# Nanobody mutations at a helical site on an ImpA family protein

A histidine stands among the leucine, valine and methionine side chains of a helical surface on the target, an ImpA family type VI secretion system protein. The binder, a nanobody (VHH), is modelled against this surface and an adjoining loop. Every verdict on binding comes from a computed assessment of a predicted structure, and nothing is measured.

Target sequence: MDTDTLLAPVDADNPCGDNLEYDADFLAMEQAATGKAEQQFGSTIIPEEAPDWVQVERLATSLLTRTKDLRVMLYLTRAWTQLRGLPGYADGLTLVHQSMTRYWDTLQPPLEF

Starting nanobody: EVQLAESGGGLVEPGGSLRLSCAASGRGFSRYIFGWGRQAPGKQRELVATIFTDGTAAYVDSVKGRFTISRDNAKNTVYLQMNSLKPEDTAVYYCNAFRLNENGKLDNSWGQGTQVTVSS

Here is the predicted structure of the unmutated complex.
Amino acid sequence: MDTDTLLAPVDADNPCGDNLEYDADFLAMEQAATGKAEQQFGSTIIPEEAPDWVQVERLATSLLTRTKDLRVMLYLTRAWTQLRGLPGYADGLTLVHQSMTRYWDTLQPPLEF
Amino acid sequence: EVQLAESGGGLVEPGGSLRLSCAASGRGFSRYIFGWGRQAPGKQRELVATIFTDGTAAYVDSVKGRFTISRDNAKNTVYLQMNSLKPEDTAVYYCNAFRLNENGKLDNSWGQGTQVTVSS
């Protein structure tokens, strides 16, 4: 999904959609970006899991069809940087800057005083 | 969390120049994206320029070629050099900083603003 598609408004009357902070996909995106540390319960070892940047990209691009949210865009920028290097980073910066330019008043979360 | 203090505003004639400074205090200056926004009387605050953690800058069309944003990580300071000023640039200018924190929340801060007046 290219940056032009991700910049399209969610809805004509609500261009940035709603705050999806507690949406299952948002939570899954956060978890995928964090991974899991190794855990041990007696003799059982649950191994660590590294961040899953492919999953972060998938969830972030899906979320951006329902919300224009800086947190999601920053996670997507991290994922694109890891997966694509400098071209991915450049696309992420474009997405952030253009979103702030177009949706300053309605962007999620609000950039409050 | 970072705290921001702007300075360098003033009264200037059309065509003149000013340099705004934003001193940041707190931890993690190098991890923040910084920007300058402005608010003219009776208008909503609008973005002017953004500078990313690697120093890459982006501008809104109305200031391209006239304004330059920069950052000095050693001095924890962000600058806005404003050249060829027009009456339309009259506003209170605010420094902004944001990043994702360790908890995945948006860490967002604004300064108190500095007045720029461009008048004959």
């Amino acid at each position: 999904m290219d940056t032009d598609t991700l910049l399209a408004p969610v809805d004509a009357d609500n261009p940035c959609g709603d705050n999806l902070e507690y949406d299952a996909d948002f939570l899954a995106m956060e978890q995928a970006a964090t991974g899991k540390a190794e855990q041990q319960f007696g003799s059982t070892i649950i191994p660590e899991e590294a961040p899953d940047w492919v999953q972060v990209e998938r969830l972030a691009t899906s979320l951006l069809t329902r919300t224009k949210d800086l947190r999601v865009m920053l996670y997507l920028t991290r994922a694109w940087t890891q997966l694509r290097g400098l071209p991915g980073y450049a696309d992420g910066l474009t997405l952030v800057h253009q979103s702030m330019t177009r949706y300053w008043d309605t962007l999620q979360p609000p950039l409050e005083f | 969390e970072v705290q921001l203090a702007e300075s360098g505003g003033g009264l200037v004639e059309p065509g003149g120049s000013l340099r705004l400074s934003c001193a940041a205090s707190g931890r993690g200056f190098s991890r923040y994206i910084f920007g300058w926004g402005r608010q003219a009387p009776g208008k909503q605050r609008e973005l002017v320029a953004t500078i990313f953690t690697d120093g890459t800058a982006a501008y809104v069309d109305s200031v391209k070629g006239r304004f330059t944003i920069s950052r000095d990580n050693a001095k924890n300071t962000v600058y806005l050099q404003m050249n060829s000023l027009k009456p339309e640039d009259t506003a209170v200018y605010y420094c902004n900083a944001f990043r994702l924190n360790e908890n995945g929340k948006l860490d967002n801060s604004w300064g108190q603003g500095t007045q720029v007046t461009v008048s004959s």

Numbering is sequential along each chain and follows no antibody scheme. In the starting model, the nanobody's CDR2 lies against the target's histidine, His97, and the nearby Tyr89, Leu93 and Val96. CDR3 covers target Leu70, Arg71, Leu74, Tyr75 and Met100, while framework residues meet the target loop from Trp104 to Phe113.

All mutations are in the nanobody. Each round is built on, and compared with, the best design so far, called the incumbent.

## Round 1: Ala58→Asn + Phe98→Ile

Ala58→Asn + Phe98→Ile is predicted to destabilize the complex severely, and the starting design stays. In that design, CDR2's Ala58 touches target His97 and CDR3's Phe98 rests on target Leu74 and Met100. The variant has no reliable pose, so its contacts are unknown. Isoleucine may fill less of the hydrophobic patch than a phenyl ring, and asparagine adds a polar group that needs a partner.

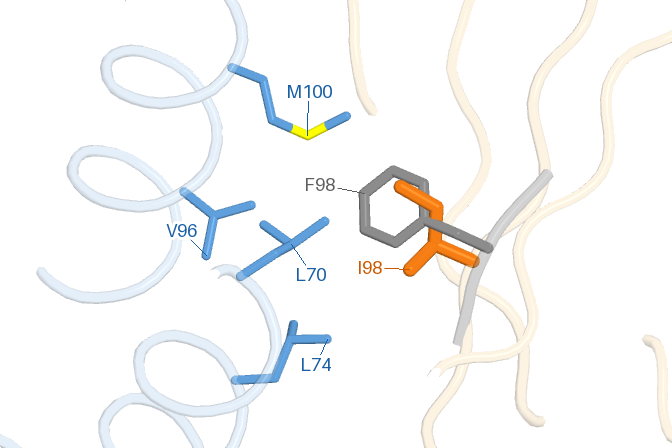
Phe98→Ile, with the old side chain in gray, the new one in orange, and target Leu70, Leu74, Val96 and Met100 in blue. Here and below, any dashes link polar atoms that lie close in one sampled model; the text goes by what most predictions agree on, which may be fewer bonds.

## Round 2: Ala58→Leu + Asn101→Leu

With Ala58→Leu + Asn101→Leu, the modelled interface improves, and both mutations enter the incumbent. Leu58 keeps alanine's contact with target His97 and also reaches target Leu93, a natural partner for a longer nonpolar side chain. CDR3 position 101 has no lasting target contact before or after. The added packing is a plausible explanation, although neither mutation is tested alone.

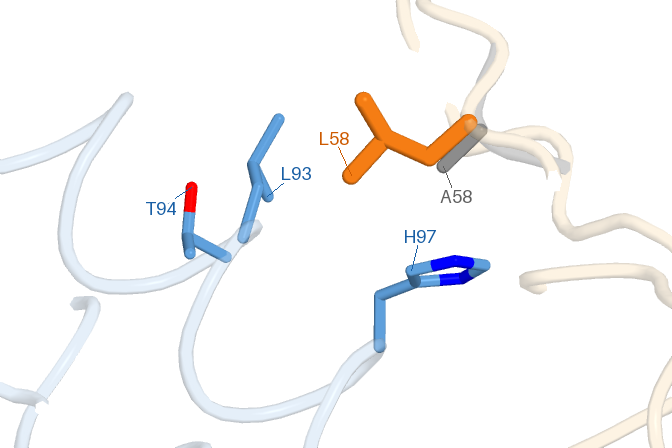
Ala58→Leu beside target Leu93, Thr94 and His97.

## Round 3: Thr50→Ile + Leu106→Ile

The modelled interface deteriorates sharply under Thr50→Ile + Leu106→Ile, and no credible pose remains. In the incumbent, CDR2's Thr50 hydrogen-bonds to target His97, which isoleucine's side chain cannot do. CDR3's Leu106 sits against target Leu70, Arg71 and Pro109, where branching closer to the backbone may fit poorly. Either change could be responsible.

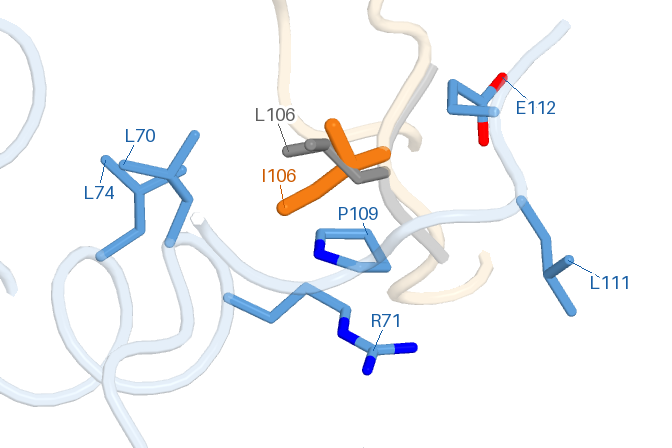
Leu106→Ile among target Leu70, Arg71, Leu74, Pro109, Leu111 and Glu112.

## Round 4: Phe52→Leu + Tyr59→Met

Phe52→Leu + Tyr59→Met, both in CDR2, is predicted to destabilize the complex and is dropped. Phe52 lies on target Leu93 and Val96, whereas Leu52 keeps Leu93 but trades Val96 for His97. Tyr59's backbone hydrogen bond to target His97 disappears, and Met59 finds no stable contact.

Since methionine has the same backbone atoms, the binder has probably shifted. Its Thr50, Thr53 and Asp54 gain contacts with target Met100, Tyr89 and Leu93 respectively. In the framework, however, Arg45 leaves target Trp104, and Leu47 leaves target His97 and Met100.

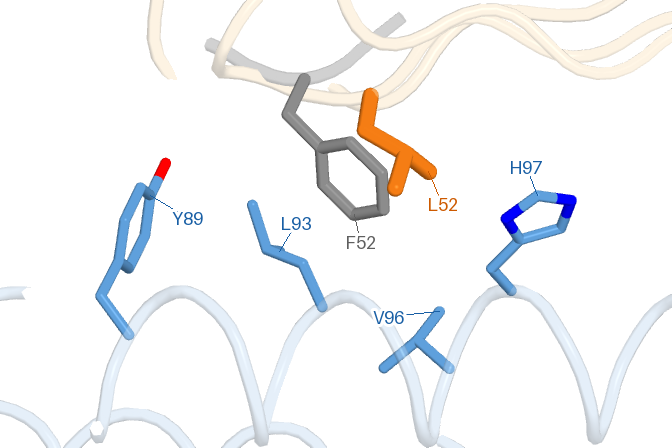
Phe52→Leu near target Tyr89, Leu93, Val96 and His97.

## Round 5: Thr56→Ser + Leu106→Phe

A large destabilization is predicted for Thr56→Ser + Leu106→Phe, which cannot be placed on the target with confidence. CDR2's Thr56 normally touches target Leu93, and serine lacks its methyl group. Phenylalanine at binder position 106 may be too bulky for the space beside target Leu70, Arg71 and Pro109.

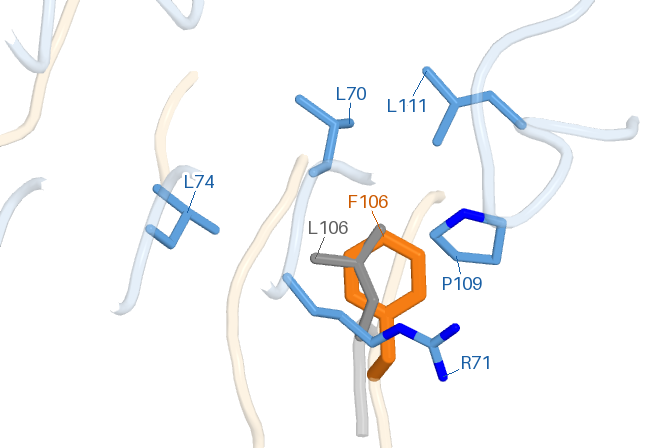
Leu106→Phe, overlaid on the earlier design's pose, with target Leu70, Arg71, Leu74, Pro109 and Leu111.

## Round 6: Leu106→Phe + Asn108→Ile

For Leu106→Phe + Asn108→Ile, the modelled interface deteriorates drastically, leaving no dependable pose. CDR3's Asn108 lies against target Leu111, a neighbour that might seem to suit isoleucine. Binder Phe106 is common to this round and the previous one, which makes it the stronger suspect without clearing either partner.

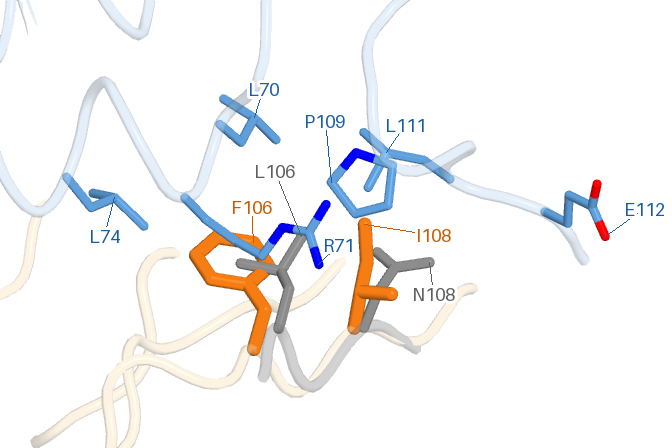
Leu106→Phe + Asn108→Ile, superimposed on the earlier design's pose, with target Leu70, Arg71, Leu74, Pro109, Leu111 and Glu112.

## Round 7: Thr53→Tyr + Phe98→Trp

Thr53→Tyr + Phe98→Trp is predicted to destabilize the complex greatly. In the incumbent, CDR2's Thr53 only grazes target Tyr89, while Phe98 nestles against target Leu70, Leu74 and Met100. Both replacements add bulk, but without a trustworthy pose there is no telling whether either causes crowding.

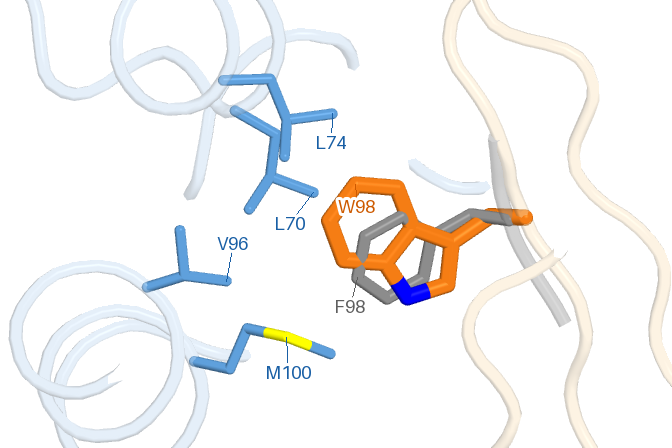
Phe98→Trp facing target Leu70, Leu74, Val96 and Met100.

## Round 8: Phe52→Leu + Leu100→Ile

The modelled interface deteriorates steeply with Phe52→Leu + Leu100→Ile, and the binder's placement becomes uncertain. CDR3's Leu100 ordinarily contacts target Arg71, Leu74 and Tyr75, and its isomer may not reach all three. Binder Leu52 still allowed a pose in round 4, so disturbing the CDR2 and CDR3 patches together may be the problem.

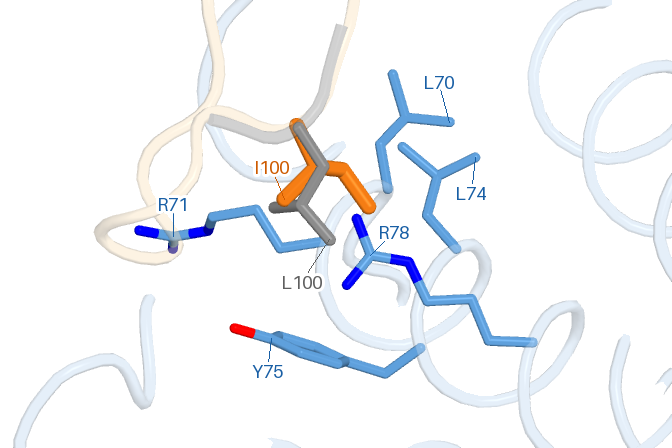
Leu100→Ile, set onto the earlier design's pose, with target Leu70, Arg71, Leu74, Tyr75 and Arg78.

## Round 9: Phe98→Leu + Arg99→Leu

Prediction has Phe98→Leu + Arg99→Leu destabilizing the complex, so the incumbent holds. Of Phe98's partners, Leu98 retains target Leu74 and gives up Leu70 and Met100. CDR3 position 99 has no consistent target contact in either form. The binder also loses Leu47's contact with target His97, Phe52's with target Val96, and Tyr59's backbone bond to His97. A smaller side chain at 98 may leave the patch underfilled and loosen its surroundings.

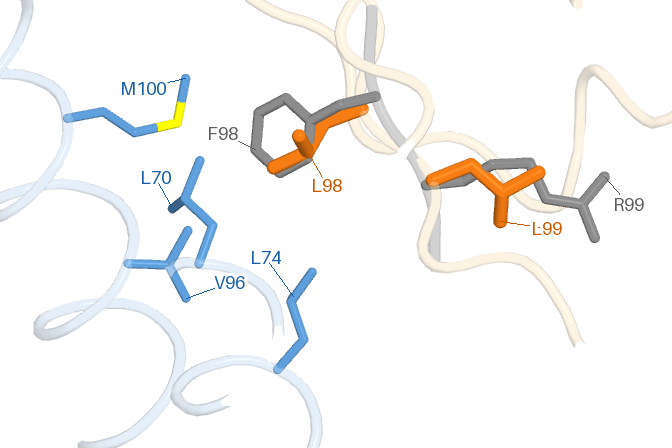
Phe98→Leu + Arg99→Leu, shown with target Leu70, Leu74, Val96 and Met100.

## Round 10: Thr53→Ser + Leu100→Trp

Thr53→Ser + Leu100→Trp brings a major deterioration of the modelled interface, with no convincing pose. Serine trims a binder residue that hardly reaches target Tyr89. Tryptophan seems the likelier cause, since it puts a rigid double ring where leucine fits against target Arg71, Leu74 and Tyr75.

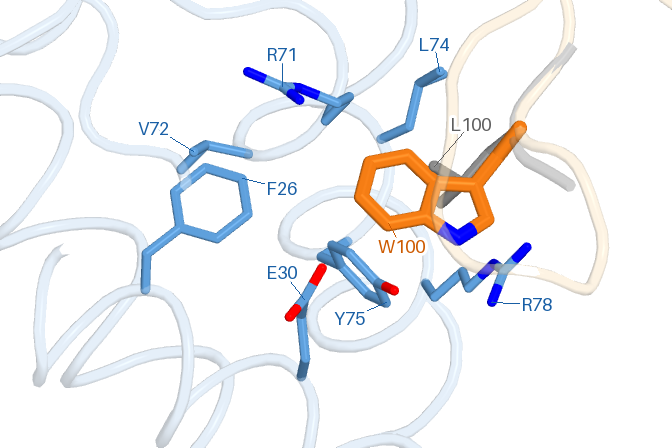
Leu100→Trp, placed on the earlier design's pose, with target Phe26, Glu30, Arg71, Val72, Leu74, Tyr75 and Arg78.

## Round 11: Phe98→Trp + Leu100→Ile

Combining Phe98→Trp + Leu100→Ile is predicted to destabilize the complex, though a pose survives. Trp98 keeps target Leu70, Leu74 and Met100 and adds Val96. Ile100 holds only target Arg71, losing Leu74 and Tyr75. Binder Leu47, Tyr94 and Leu106 also part from target His97, Phe113 and Leu70 respectively.

The larger ring's extra reach apparently fails to offset these losses. Because both mutations are present here, neither is enough by itself to explain the missing poses in rounds 7 and 8.

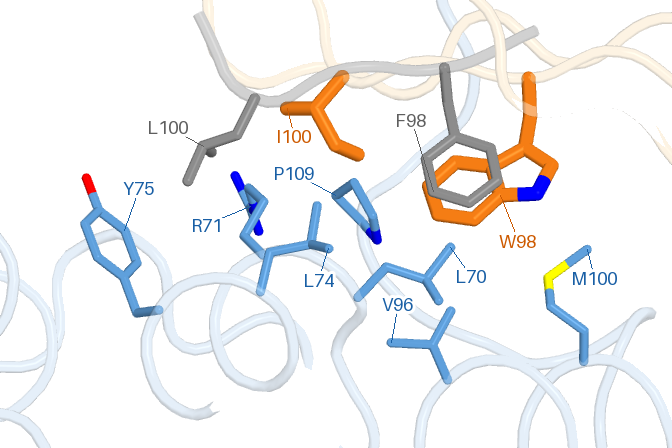
Phe98→Trp + Leu100→Ile against target Leu70, Arg71, Leu74, Tyr75, Val96, Met100 and Pro109.

## Round 12: Asp54→Glu + Glu102→Ser

Asp54→Glu + Glu102→Ser is predicted to stabilize the complex, and the pair is carried forward. In CDR2, Glu54 both touches and hydrogen-bonds to target Tyr89, just as aspartate does. CDR3 position 102 stays without a persistent target contact, and framework Trp110 loses its packing against target Leu111. The contacts do not explain the gain.

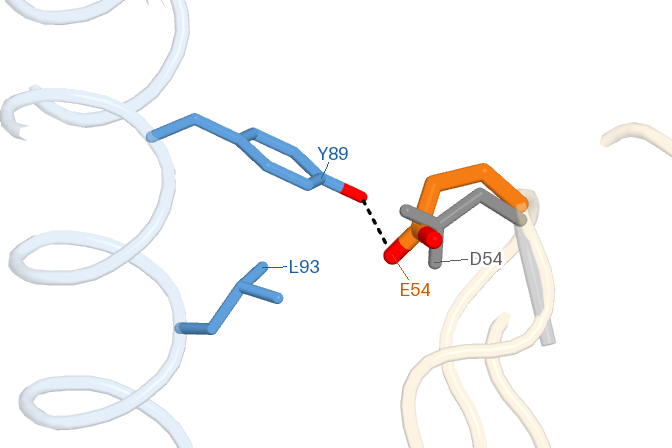
Asp54→Glu next to target Tyr89 and Leu93.

## Round 13: Leu100→Trp + Leu106→Met

With Leu100→Trp + Leu106→Met, the modelled interface deteriorates badly and no pose can be trusted. The two binder leucines share target Arg71, with Leu100 also covering target Leu74 and Tyr75, and Leu106 covering target Leu70 and Pro109. Both replacements are hydrophobic, which suggests that shape matters here. Binder Trp100 also accompanied the loss of the pose in round 10, so methionine's own effect remains unclear.

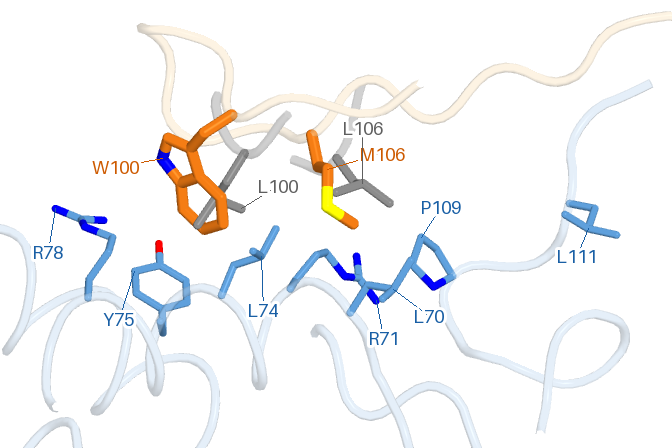
Leu100→Trp + Leu106→Met amid target Leu70, Arg71, Leu74, Tyr75, Arg78, Pro109 and Leu111.

## Round 14: Ile33→Val + Tyr59→His

Ile33→Val + Tyr59→His leaves the modelled interface about as good as before, and the incumbent is retained. CDR1's Ile33 only brushes target Leu74, and valine makes no regular contact. At binder position 59, the backbone hydrogen bond to target His97 fades to a marginal touch. That bond thus looks dispensable, and its loss is unlikely to be the whole story in rounds 4 and 9.

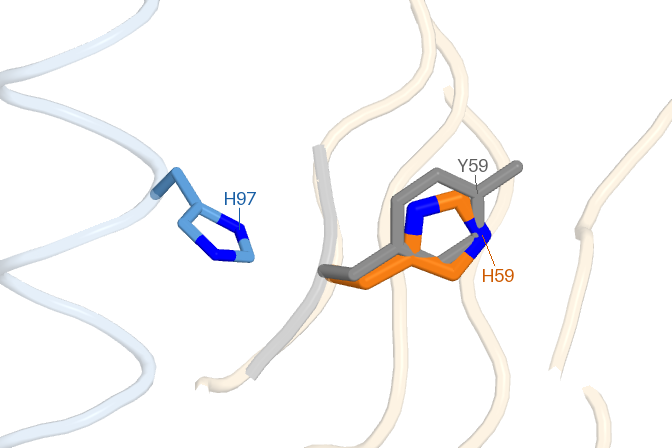
Tyr59→His alongside target His97.

## Round 15: Leu100→Pro + Gly104→Arg

A severe destabilization is predicted for Leu100→Pro + Gly104→Arg, which yields no reliable pose. Proline constrains the CDR3 backbone and probably cannot reproduce leucine's packing on target Arg71, Leu74 and Tyr75. Binder Gly104 skims target Glu30, Arg71 and Tyr75, so arginine there would bring bulk and positive charge close to another arginine.

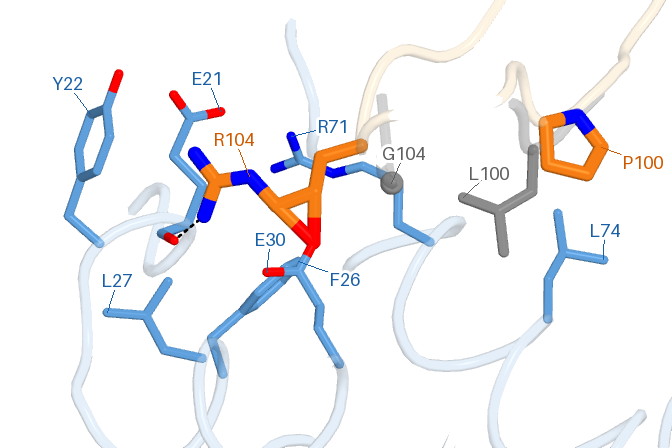
Leu100→Pro + Gly104→Arg with target Glu21, Tyr22, Phe26, Leu27, Glu30, Arg71 and Leu74.

## Round 16: Gly104→Phe + Lys105→Pro

The modelled interface deteriorates with Gly104→Phe + Lys105→Pro, and neither is kept. Binder Lys105's salt bridge to target Glu21 is lost, and both new residues make only glancing contact with target Arg71. The pair may stiffen or reshape CDR3 while offering little packing in return.

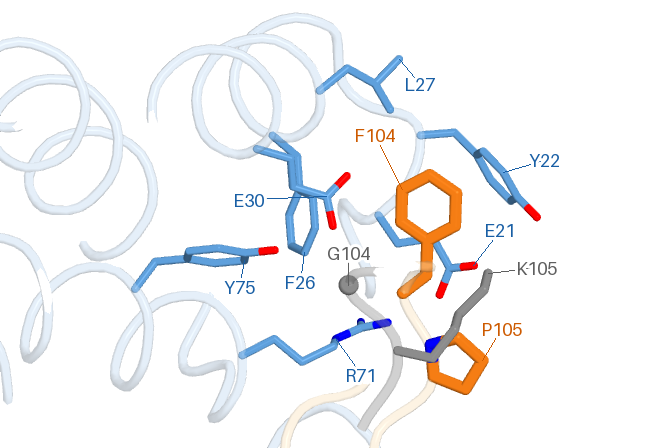
Gly104→Phe + Lys105→Pro near target Glu21, Tyr22, Phe26, Leu27, Glu30, Arg71 and Tyr75.

## Round 17: Leu58→Met + Gly104→Thr

Leu58→Met + Gly104→Thr is predicted to leave the complex's stability essentially unchanged, so the incumbent stays. Met58 keeps target Leu93 and His97 and adds Thr94. Binder Thr104 gains packing on target Phe26 and a backbone hydrogen bond to target Arg71, while Lys105's salt bridge to target Glu21 disappears. The gains and the loss may cancel, or may all be minor.

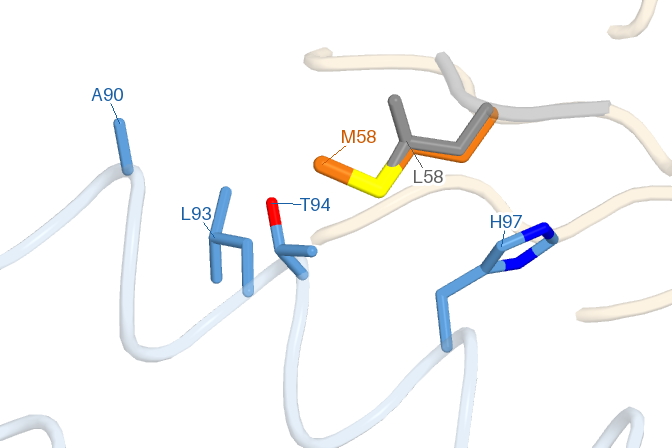
Leu58→Met over target Ala90, Leu93, Thr94 and His97.

## Round 18: Thr53→Pro + Glu54→Leu

Under Thr53→Pro + Glu54→Leu the modelled interface improves, making this variant the incumbent. Pro53 gives up threonine's faint contact with target Tyr89. Leu54 still lies against that tyrosine but cannot form glutamate's hydrogen bond, and framework Trp110 regains its packing on target Leu111. Leucine may cover the aromatic ring without the cost of partly burying a charge, and proline may steady CDR2. Their contributions cannot be separated.

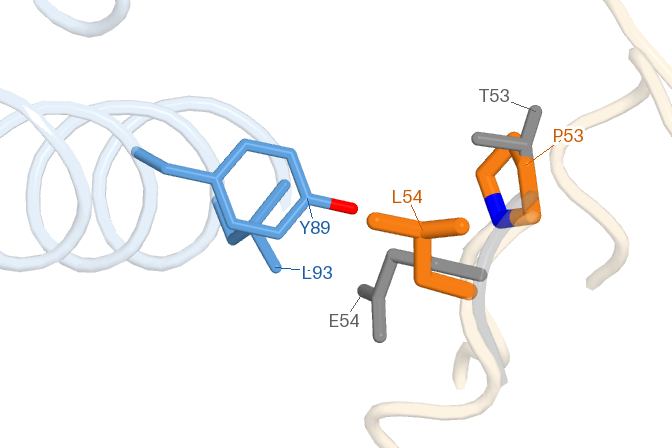
Thr53→Pro + Glu54→Leu by target Tyr89 and Leu93.

## The resulting design

The best design overall is the one from round 18. Relative to the start it carries Thr53→Pro + Asp54→Leu + Ala58→Leu + Asn101→Leu + Glu102→Ser. These mutations are predicted to stabilize the complex greatly, and its interface is modelled with confidence.

Final nanobody: EVQLAESGGGLVEPGGSLRLSCAASGRGFSRYIFGWGRQAPGKQRELVATIFPLGTALYVDSVKGRFTISRDNAKNTVYLQMNSLKPEDTAVYYCNAFRLLSNGKLDNSWGQGTQVTVSS

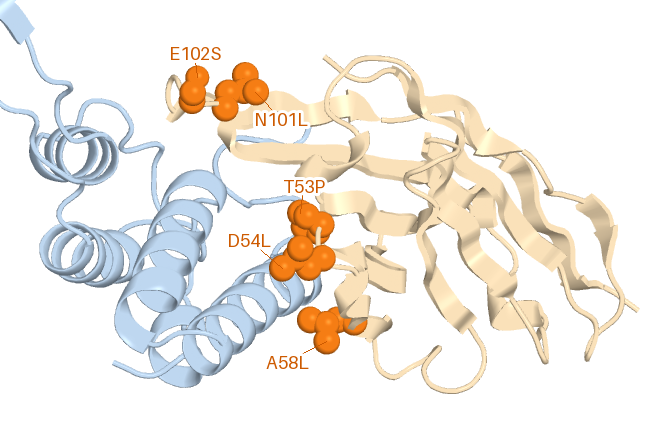
The whole final complex, with the target in pale blue, the binder in pale orange and side chains that differ from the start as orange spheres.

## What this target wants from a binder

The predictions favor keeping the hydrophobic core of CDR3, although the evidence comes entirely from paired mutations. Binder Phe98 spans target Leu70, Leu74, Val96 and Met100. Binder Leu100 lies against target Arg71, Leu74, Tyr75 and Arg78, with a backbone hydrogen bond to the last, and Leu106 meets target Leu70, Arg71 and Pro109. Every variant altering one of these three binder positions fares worse, even with a conservative replacement.

In CDR2, the models favor nonpolar cover along the target helix. That means leucine at 54 on target Tyr89, preceded by proline, Phe52 on target Leu93 and Val96, and leucine or perhaps methionine at 58 across target Leu93 and His97. Binder Thr50 supplies a hydrogen bond to that histidine, and Thr56 adds packing on target Leu93.

The rest of the modelled interface comes from binder Leu47 on target His97, Met100, Thr101 and Trp104, and from binder Tyr94, Asn108 and Trp110 along the target loop. Hydrogen bonds from binder positions 54 and 59 appear expendable. The predictions argue against resizing or rebranching the three core CDR3 side chains, removing the hydroxyl at 50 or the ring at 52, and combining a bulky residue at 104 with a proline at 100 or 105.